Interviewer: The target is a Balneolales protein containing an AraC-type arabinose-binding/dimerisation domain, and our sequence may cover just one domain. The binder is a nanobody, numbered sequentially rather than by an antibody scheme.

Target: MAVRCEITYPSGDQFPERGILSETVHKNDHTALVVMHLAPGEELNEHTSKFPVWIQTMDGQGVLKTPTEEHEMRPGTWIFLNPSEEHAVYPSGDRILRFALVIMK

Starting binder: EVQLVESGGGLVQAGESLRLSCAASGSISGIWLVGWYRQPPGKQREGVAAINSGGRIHYAESVKGRFAISKANAKNTVYLQMNSLRPEDTAVYYCKVLAAYEDYWGQGTQVTVSS

Here is the predicted structure of the unmutated complex.
Amino acid sequence: MAVRCEITYPSGDQFPERGILSETVHKNDHTALVVMHLAPGEELNEHTSKFPVWIQTMDGQGVLKTPTEEHEMRPGTWIFLNPSEEHAVYPSGDRILRFALVIMK
Amino acid sequence: EVQLVESGGGLVQAGESLRLSCAASGSISGIWLVGWYRQPPGKQREGVAAINSGGRIHYAESVKGRFAISKANAKNTVYLQMNSLRPEDTAVYYCKVLAAYEDYWGQGTQVTVSS
């Protein structure tokens, strides 16, 4: 079993102006580290996670919406979601919204 | 669990066409993106075409006008029509589904285009 060290670089260059891109940085039986890239005008529809999730906004701006709340996403913002917490994500402005997820299984 | 099985790859001559299929099995909920990626020999995997949850379609610049992505929801299947194939399209092609922050990948299908 080895120590993991991951370096994430912008991988959204494959679809730089449009679309949704996910990059699974690491995944094992205990955790998953994912970086998401959402171009302006894209959205992640309402959904839930089976596991608790930390979300950290890396770049751009957006809004995370739950049935009862809205949370602004700006670089440095951390949002925690309980399991089964319904939410959606909407980029705002004209830049790519890039955020990391730490999924704790 | 989601399992993805690609088919339709093979060896063809430049200028010919191939149609790739990706059949999904298992439970899929909260799908945000379905798409095709490829890994050319000795290169990084790159995006080819995708359909997001709103139906918006995206193509890599190198394939625009030649490739067409589509899906048949009733069959849980995504297609990639590849026309006017070139030797540089040679790669292992992967189907990908993004659902609720989880990536699901197929095993890949080889496409080889000879001149």
């Amino acid at each position: 079993m080895a120590v993991r060290c991951e370096i994430t670089y912008p991988s959204g260059d494959q679809f730089p102006e449009r679309g949704i891109l996910s990059e699974t940085v690491h995944k094992n039986d205990h955790t998953a580290l994912v970086v998401m890239h959402l171009a302006p005008g894209e959205e992640l529809n309402e959904h839930t996670s089976k596991f608790p999730v930390w979300i950290q906004t890396m770049d751009g701006q957006g809004v995370l919406k739950t049935p009862t709340e809205e949370h602004e996403m700006r670089p440095g913002t951390w949002i925690f979601l309980n399991p089964s917490e319904e939410h959606a994500v909407y980029p705002s402005g004209d830049r790519i919204l890039r955020f990391a997820l730490v999924i704790m299984k | 669990e989601v399992q993805l099985v690609e088919s339709g790859g093979g060896l063809v001559q430049a200028g010919e066409s191939l149609r790739l299929s990706c059949a999904a099995s298992g439970s899929i909920s909260g799908i945000w993106l379905v798409g095709w990626y490829r890994q050319p020999p000795g290169k990084q995997r790159e995006g080819v075409a995708a359909i997001n949850s709103g139906g918006r379609i995206h193509y890599a610049e190198s394939v625009k006008g030649r490739f067409a992505i589509s899906k048949a929801n009733a069959k849980n299947t995504v297609y990639l029509q590849m026309n006017s194939l070139r030797p540089e399209d040679t790669a292992v092609y992967y189907c990908k589904v993004l659902a609720a922050y989880e990536d699901y990948w197929g095993q890949g299908t080889q496409v080889t285009v000879s001149s």

Where is the site?

Designer: It spans several target strands and neighbouring loops. All structures and binding effects here come from computer prediction, not laboratory measurement. Each mutant is compared with the parent sequence, meaning the best binder so far.

Interviewer: The starting binder has no reliable placement, so no contacts to assess. Are Tyr101Met and Asp103Glu, in CDR3, expected to enhance or reduce affinity?

Designer: They are expected to reduce it. The placement stays uncertain, so contacts offer no explanation.

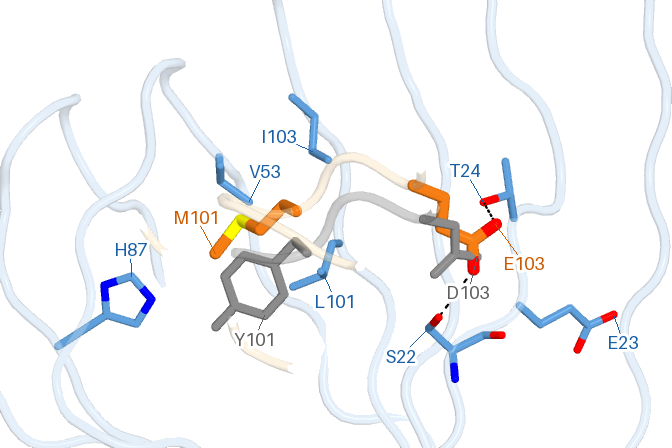
Tyr101Met and Asp103Glu near target Ser22, His87 and Leu101, with old side chains gray, new ones orange and target residues blue. Throughout, dashed lines are the polar contacts of just the one model drawn; some don't hold up in repeat predictions, and the text doesn't count them.

Interviewer: With Leu33Met in CDR1 and Asp103Asn, does the mutant bind more or less avidly?

Designer: More avidly, by prediction, and it becomes the parent sequence. A credible pose appears, with Asn103 hydrogen-bonding to the backbone of target Ser22. An amide can donate where a carboxylate cannot, which may help. Met33 has no consistent contact, but could contribute indirectly.

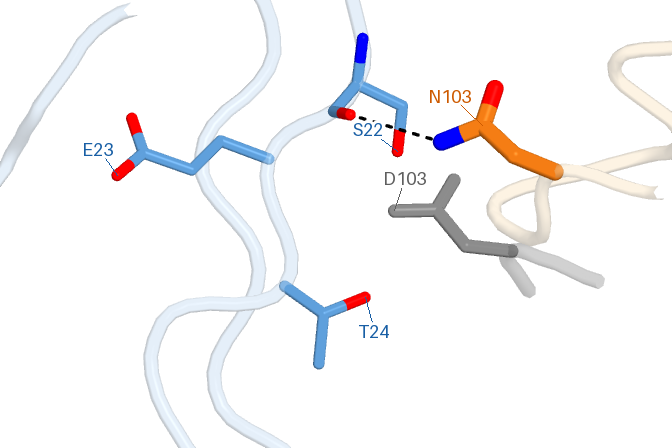
Asp103Asn near target Ser22, Glu23 and Thr24.

Interviewer: CDR2's Ser53 hydrogen-bonds to the target's Glu43 backbone. Tyr101 bonds to target Ser22 and His87 and rests against Met36, His47 and Leu101. What would you anticipate from Ser53Pro with Tyr101Leu?

Designer: A steep predicted decline, with no dependable pose. Both side chains lose their hydroxyls, and losing the well-connected ring may be especially costly.

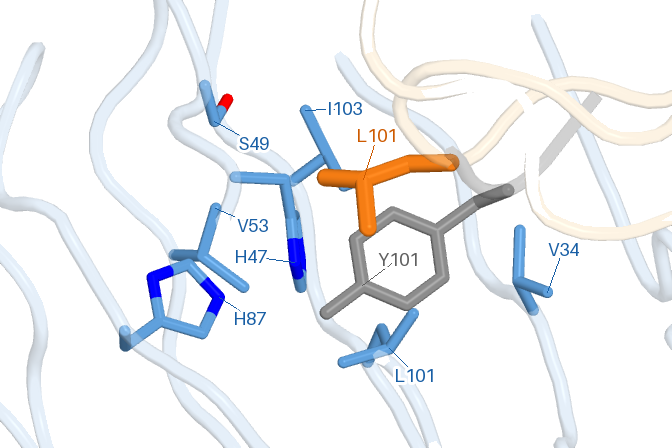
Tyr101Leu near target His47, His87 and Leu101.

Interviewer: Asn52 touches target Ile20 and hydrogen-bonds to Glu42, while Asn103 holds target Ser22. Do Asn52Ser and Asn103Asp impair binding?

Designer: Yes, modelled binding suffers. Ser52 keeps the Glu42 bond, but Asp103 only grazes Ser22, and Tyr101's backbone bond there disappears. Weaker pairing with that strand is a plausible cause.

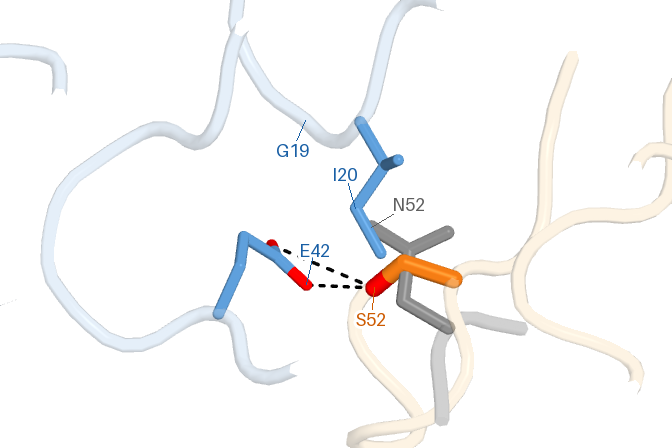
Asn52Ser near target Ile20 and Glu42.

Interviewer: In CDR3, Ala100 brushes target His47 and Glu102 forms a salt bridge with target Lys27. Should Ala100Leu with Glu102Asp raise or lower affinity?

Designer: The prediction is lower. The bridge survives and Leu100 meets target Ser49, but Tyr101 loses target Ser22 and Met36. The loop seems to trade useful contacts for poorer ones.

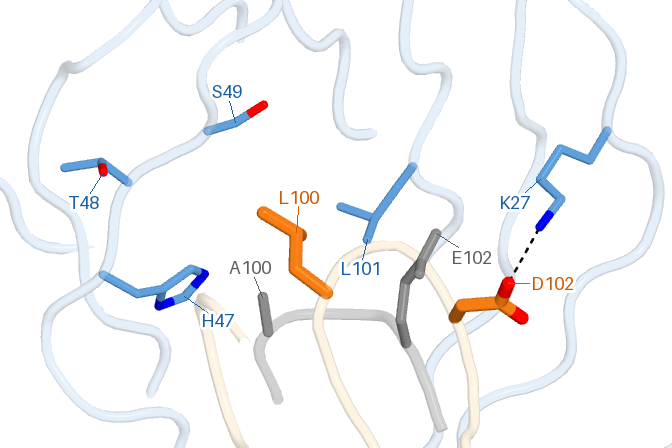
Ala100Leu and Glu102Asp near target Lys27, His47 and Ser49.

Interviewer: In CDR2, Gly54 skims target Glu43, while His58 lies against target Phe15 and Glu17 and hydrogen-bonds to Glu42. Is binding tighter or looser with Gly54Arg and His58Asp?

Designer: Looser, as computed, despite salt bridges from Arg54 to target Glu43 and Asp58 to target Arg18. These may not compensate for losing the ring and its Glu42 bond.

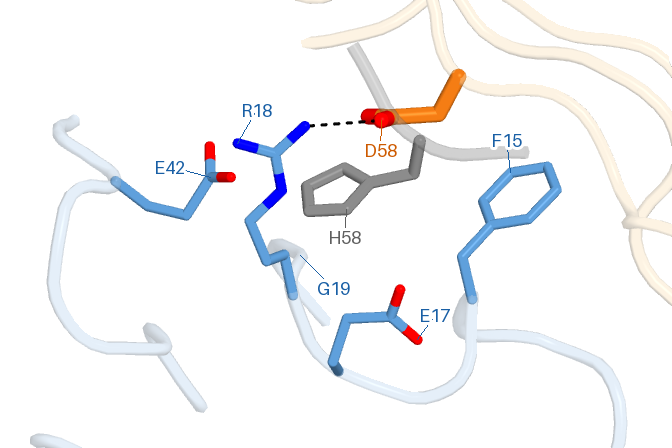
His58Asp near target Phe15, Arg18 and Glu42.

Interviewer: His58 still holds that loop, and CDR3's Leu98 sits against target Ser22. What do you foresee for His58Met with Leu98Val?

Designer: A large predicted drop, and the pose becomes unreliable. Methionine lacks histidine's polar ring and valine has less reach, so either could be responsible.

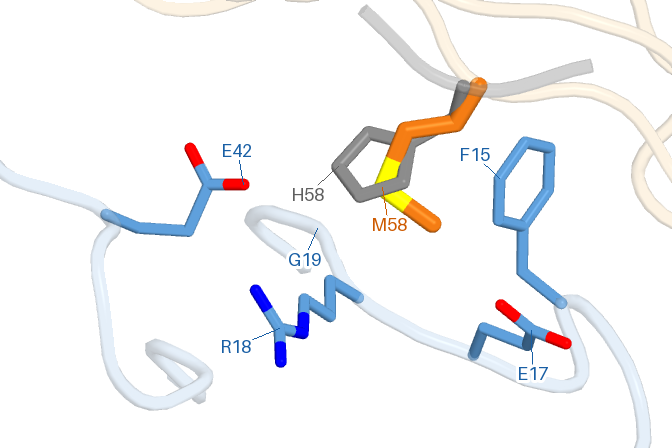
His58Met near target Phe15, Glu17 and Glu42.

Interviewer: CDR1's Trp32 nestles against target Met36, Leu44 and His47 and bonds to the Asn45 backbone. Does Trp32Tyr hurt, paired with Leu98Phe beside target Ser22?

Designer: Yes, badly, in the prediction, and no convincing placement remains. Tyrosine may underfill the tryptophan's space, or phenylalanine may fit poorly nearby.

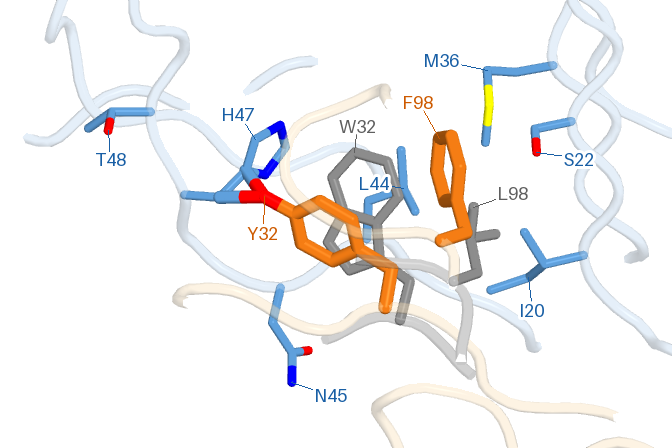
Trp32Tyr and Leu98Phe near target Ser22, Met36, Leu44 and His47.

Interviewer: Would His58Asp, at the target Glu42 contact, and Ala100Pro, beside target His47, strengthen or weaken affinity?

Designer: They are expected to weaken it greatly, leaving the pose unresolved. Aspartate may repel Glu42, and proline may distort CDR3.

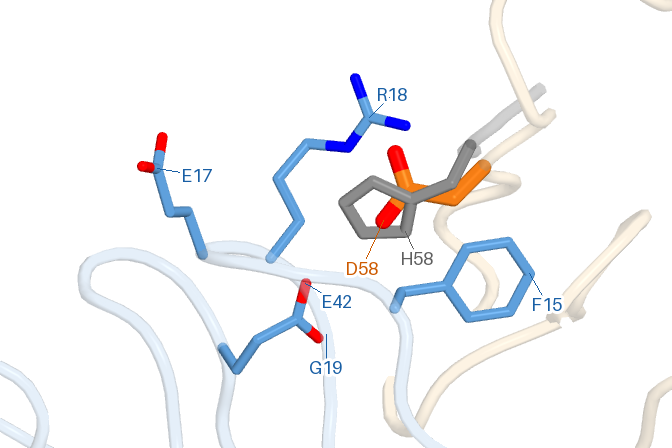
His58Asp near target Phe15, Glu17 and Glu42.

Interviewer: At those same contacts, do His58Tyr and Ala100Asn bind more or less avidly?

Designer: More avidly, the prediction says, so both enter the parent sequence. Tyr58 covers target Pro16 and Gly19 and retains the Glu42 bond, while Asn100 lightly touches target His47 and Thr48. Met33 now reaches target Pro16 and Ile20, and framework Tyr37 bonds to the target's Phe15 backbone. Better seating against this loop probably helps, though neither substitution is isolated.

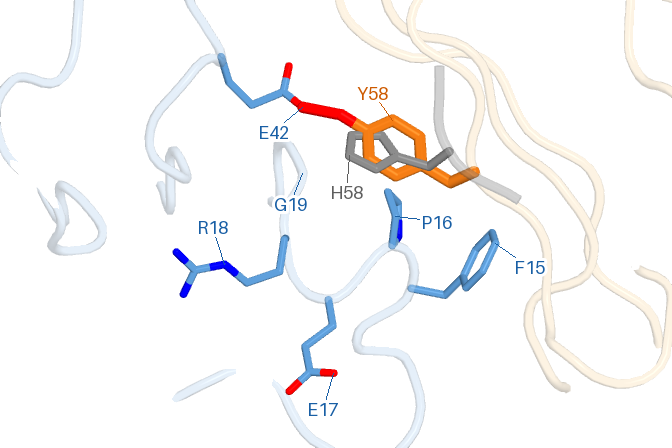
His58Tyr near target Phe15, Pro16, Gly19 and Glu42.

Interviewer: CDR2's Arg56 grazes target Pro40, Gly41 and Glu42, next to Tyr58's contacts. What would you anticipate from Arg56Leu with Tyr58Arg?

Designer: A sharp predicted decline. Leu56 meets target Gly41 and Arg58 forms a salt bridge with Glu42, but the binder shifts, losing those Met33 and Tyr37 contacts. Charge pairing apparently cannot replace that seating.

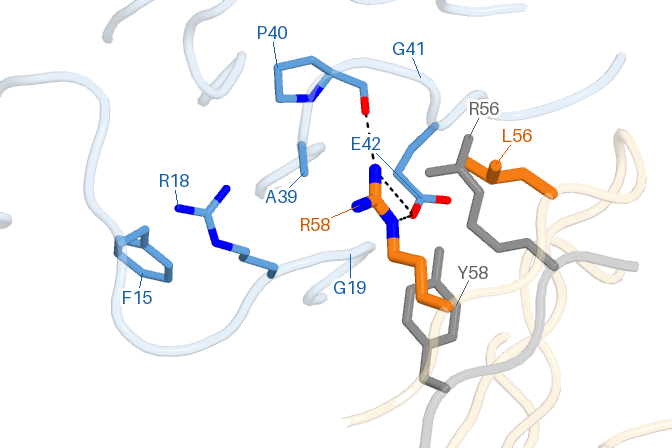
Arg56Leu and Tyr58Arg near target Pro40, Gly41 and Glu42.

Interviewer: Asn52 bonds to target Glu42, and Gly54 now has no lasting contact. Do Asn52Ser and Gly54Arg impair binding?

Designer: No, predicted binding improves, and this becomes the parent sequence. Ser52 keeps the bond, Arg54 lies along target Glu42 and Glu43, and Arg56 engages target Pro40 and Gly41. Arginine plausibly suits this acidic loop. Both substitutions appear in earlier, weaker mutants, so their partners or the background evidently matter.

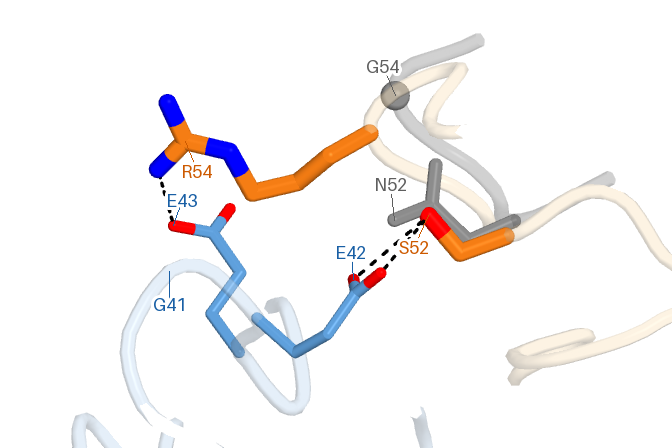
Asn52Ser and Gly54Arg near target Gly41, Glu42 and Glu43.

Interviewer: CDR1's Gly30 and Ile31 make no regular target contact. Are Gly30Asn and Ile31Phe expected to enhance or reduce affinity?

Designer: Neither, by prediction, so the parent sequence stays. The new side chains don't engage the target either, which probably explains the tolerance.

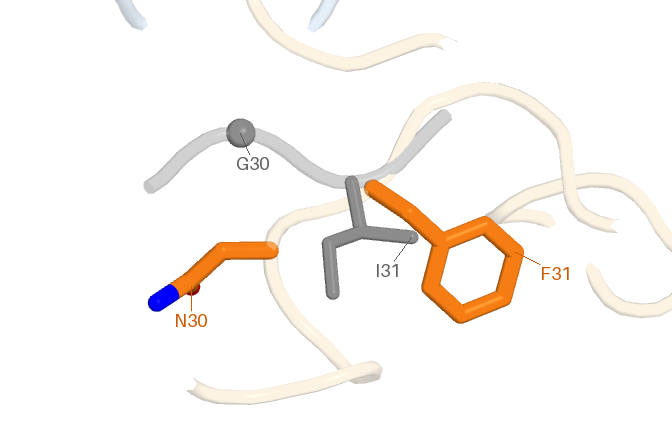
Gly30Asn and Ile31Phe, with the old binder laid onto the new pose and no target residue close enough to draw.

Interviewer: Leu98 now rests on target Ile20, Leu21 and Ser22, and Asn103 bonds to that strand. Is binding tighter or looser with Leu98Phe and Asn103Pro?

Designer: Far looser, as modelled. Phe98 exchanges target Leu21 for Met36, Pro103 makes no stable contact, and Tyr101 loses its Ser22 bond. Proline cannot donate a hydrogen bond, and strand pairing probably suffers.

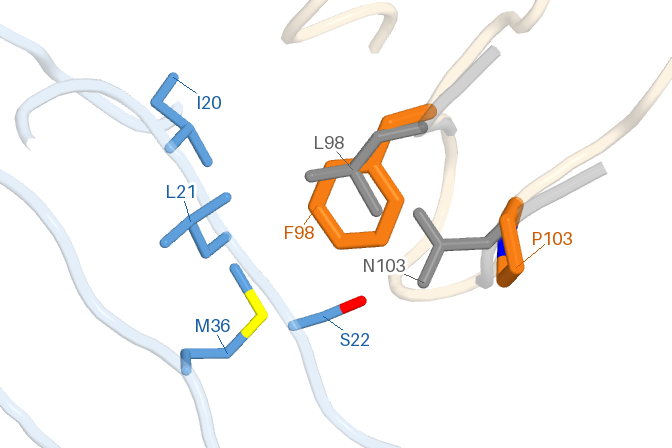
Leu98Phe and Asn103Pro near target Ile20, Leu21, Ser22 and Met36.

Interviewer: Tyr58 now spans target Phe15, Pro16, Arg18 and Gly19, bonding to the Arg18 backbone and Glu42. What about Tyr58Val, with Asn103Tyr at target Ser22?

Designer: I anticipate a large decline from the prediction. Tyr103 preserves the Ser22 bond, but Val58 reaches only Phe15, suggesting that lost loop coverage matters.

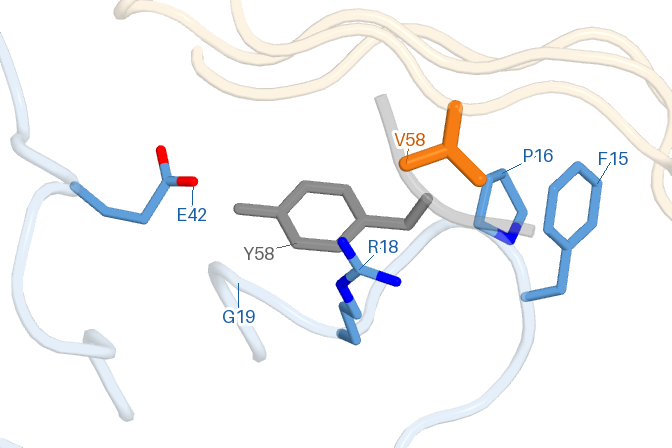
Tyr58Val near target Phe15, Pro16, Arg18 and Glu42.

Interviewer: Does Tyr58Leu on that loop, with Leu98Tyr on the target's Ile20 strand, harm binding?

Designer: Yes, predicted binding falls severely, with no trustworthy pose. Leucine cannot make tyrosine's side-chain hydrogen bonds, and a ring at binder position 98 may again fit poorly.

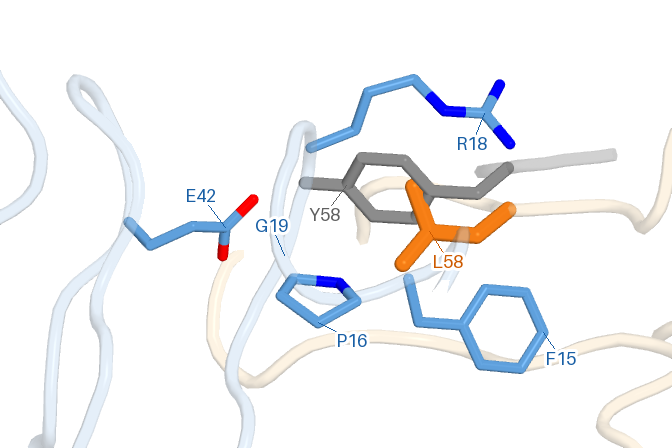
Tyr58Leu near target Phe15, Pro16, Arg18 and Glu42.

Interviewer: Asn100 now bonds to the target's Thr48 backbone, and Glu102 pairs with target Lys27. Should Asn100Asp with Glu102Gly raise or lower affinity?

Designer: It is expected to fall substantially, and the placement becomes doubtful. Removing an amide donor and a salt bridge together may unsettle CDR3.

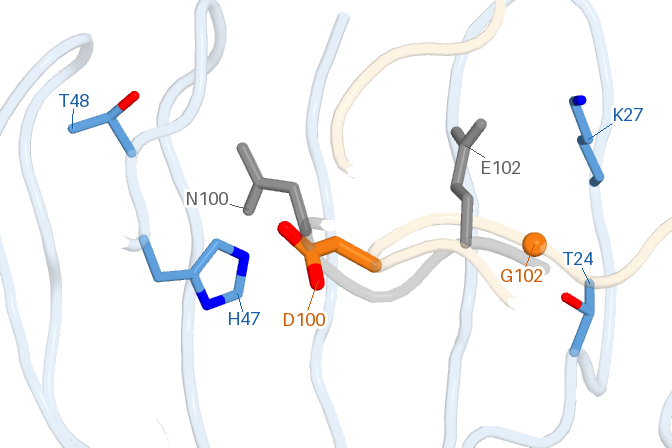
Asn100Asp and Glu102Gly near target Lys27, His47 and Thr48.

Interviewer: With Tyr58Arg on the target's Phe15 loop and Leu98Ile on its Ile20 strand, is binding more or less avid?

Designer: Much less avid, by prediction. Ile98 keeps leucine's partners and Arg58 forms a salt bridge with target Glu42, yet Met33 and Tyr37 again lose their contacts. That recurrence suggests Tyr58 helps seat its neighbours.

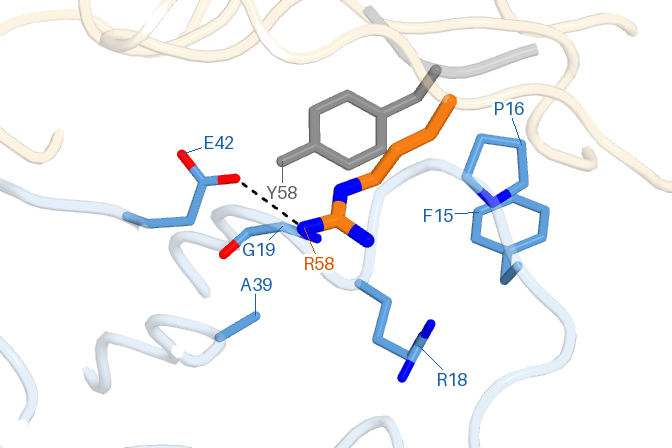
Tyr58Arg near target Pro16, Arg18, Gly19 and Glu42.

Interviewer: Which design comes out best?

Designer: The one carrying Leu33Met, Asn52Ser, Gly54Arg, His58Tyr, Ala100Asn and Asp103Asn. It is predicted to bind far better than the start, with a confidently modelled interface.

Final binder: EVQLVESGGGLVQAGESLRLSCAASGSISGIWMVGWYRQPPGKQREGVAAISSRGRIYYAESVKGRFAISKANAKNTVYLQMNSLRPEDTAVYYCKVLANYENYWGQGTQVTVSS

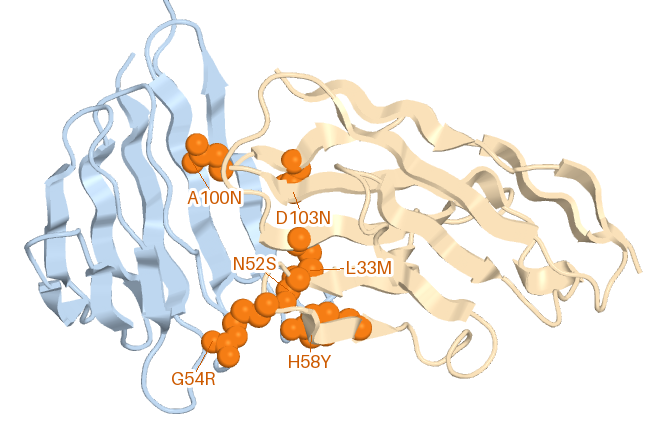
The whole final complex, with the target pale blue, the binder pale orange and side chains that differ from the start as orange spheres.

Interviewer: So what does this target want from a binder?

Designer: The predictions favor a hydrogen-bonding aromatic at binder position 58, preferably tyrosine, over the target's Phe15 loop, supported by Met33 and Tyr37. They favor Trp32 and Tyr101 against target Met36, Leu44 and His47, and Leu98 along the Ile20 strand. Around the target's acidic Glu42 and Glu43, they favor a small hydrogen-bonding Ser52 and positive Arg54 and Arg56. In CDR3, they favor Asn100 and Asn103 for backbone bonds, and acidic Glu102 opposite target Lys27.

They disfavor non-aromatic residues at binder position 58, replacements for Leu98, prolines in the contacting loops, and new salt bridges gained at the expense of packing. Because the substitutions come in pairs, each single-position preference remains an inference.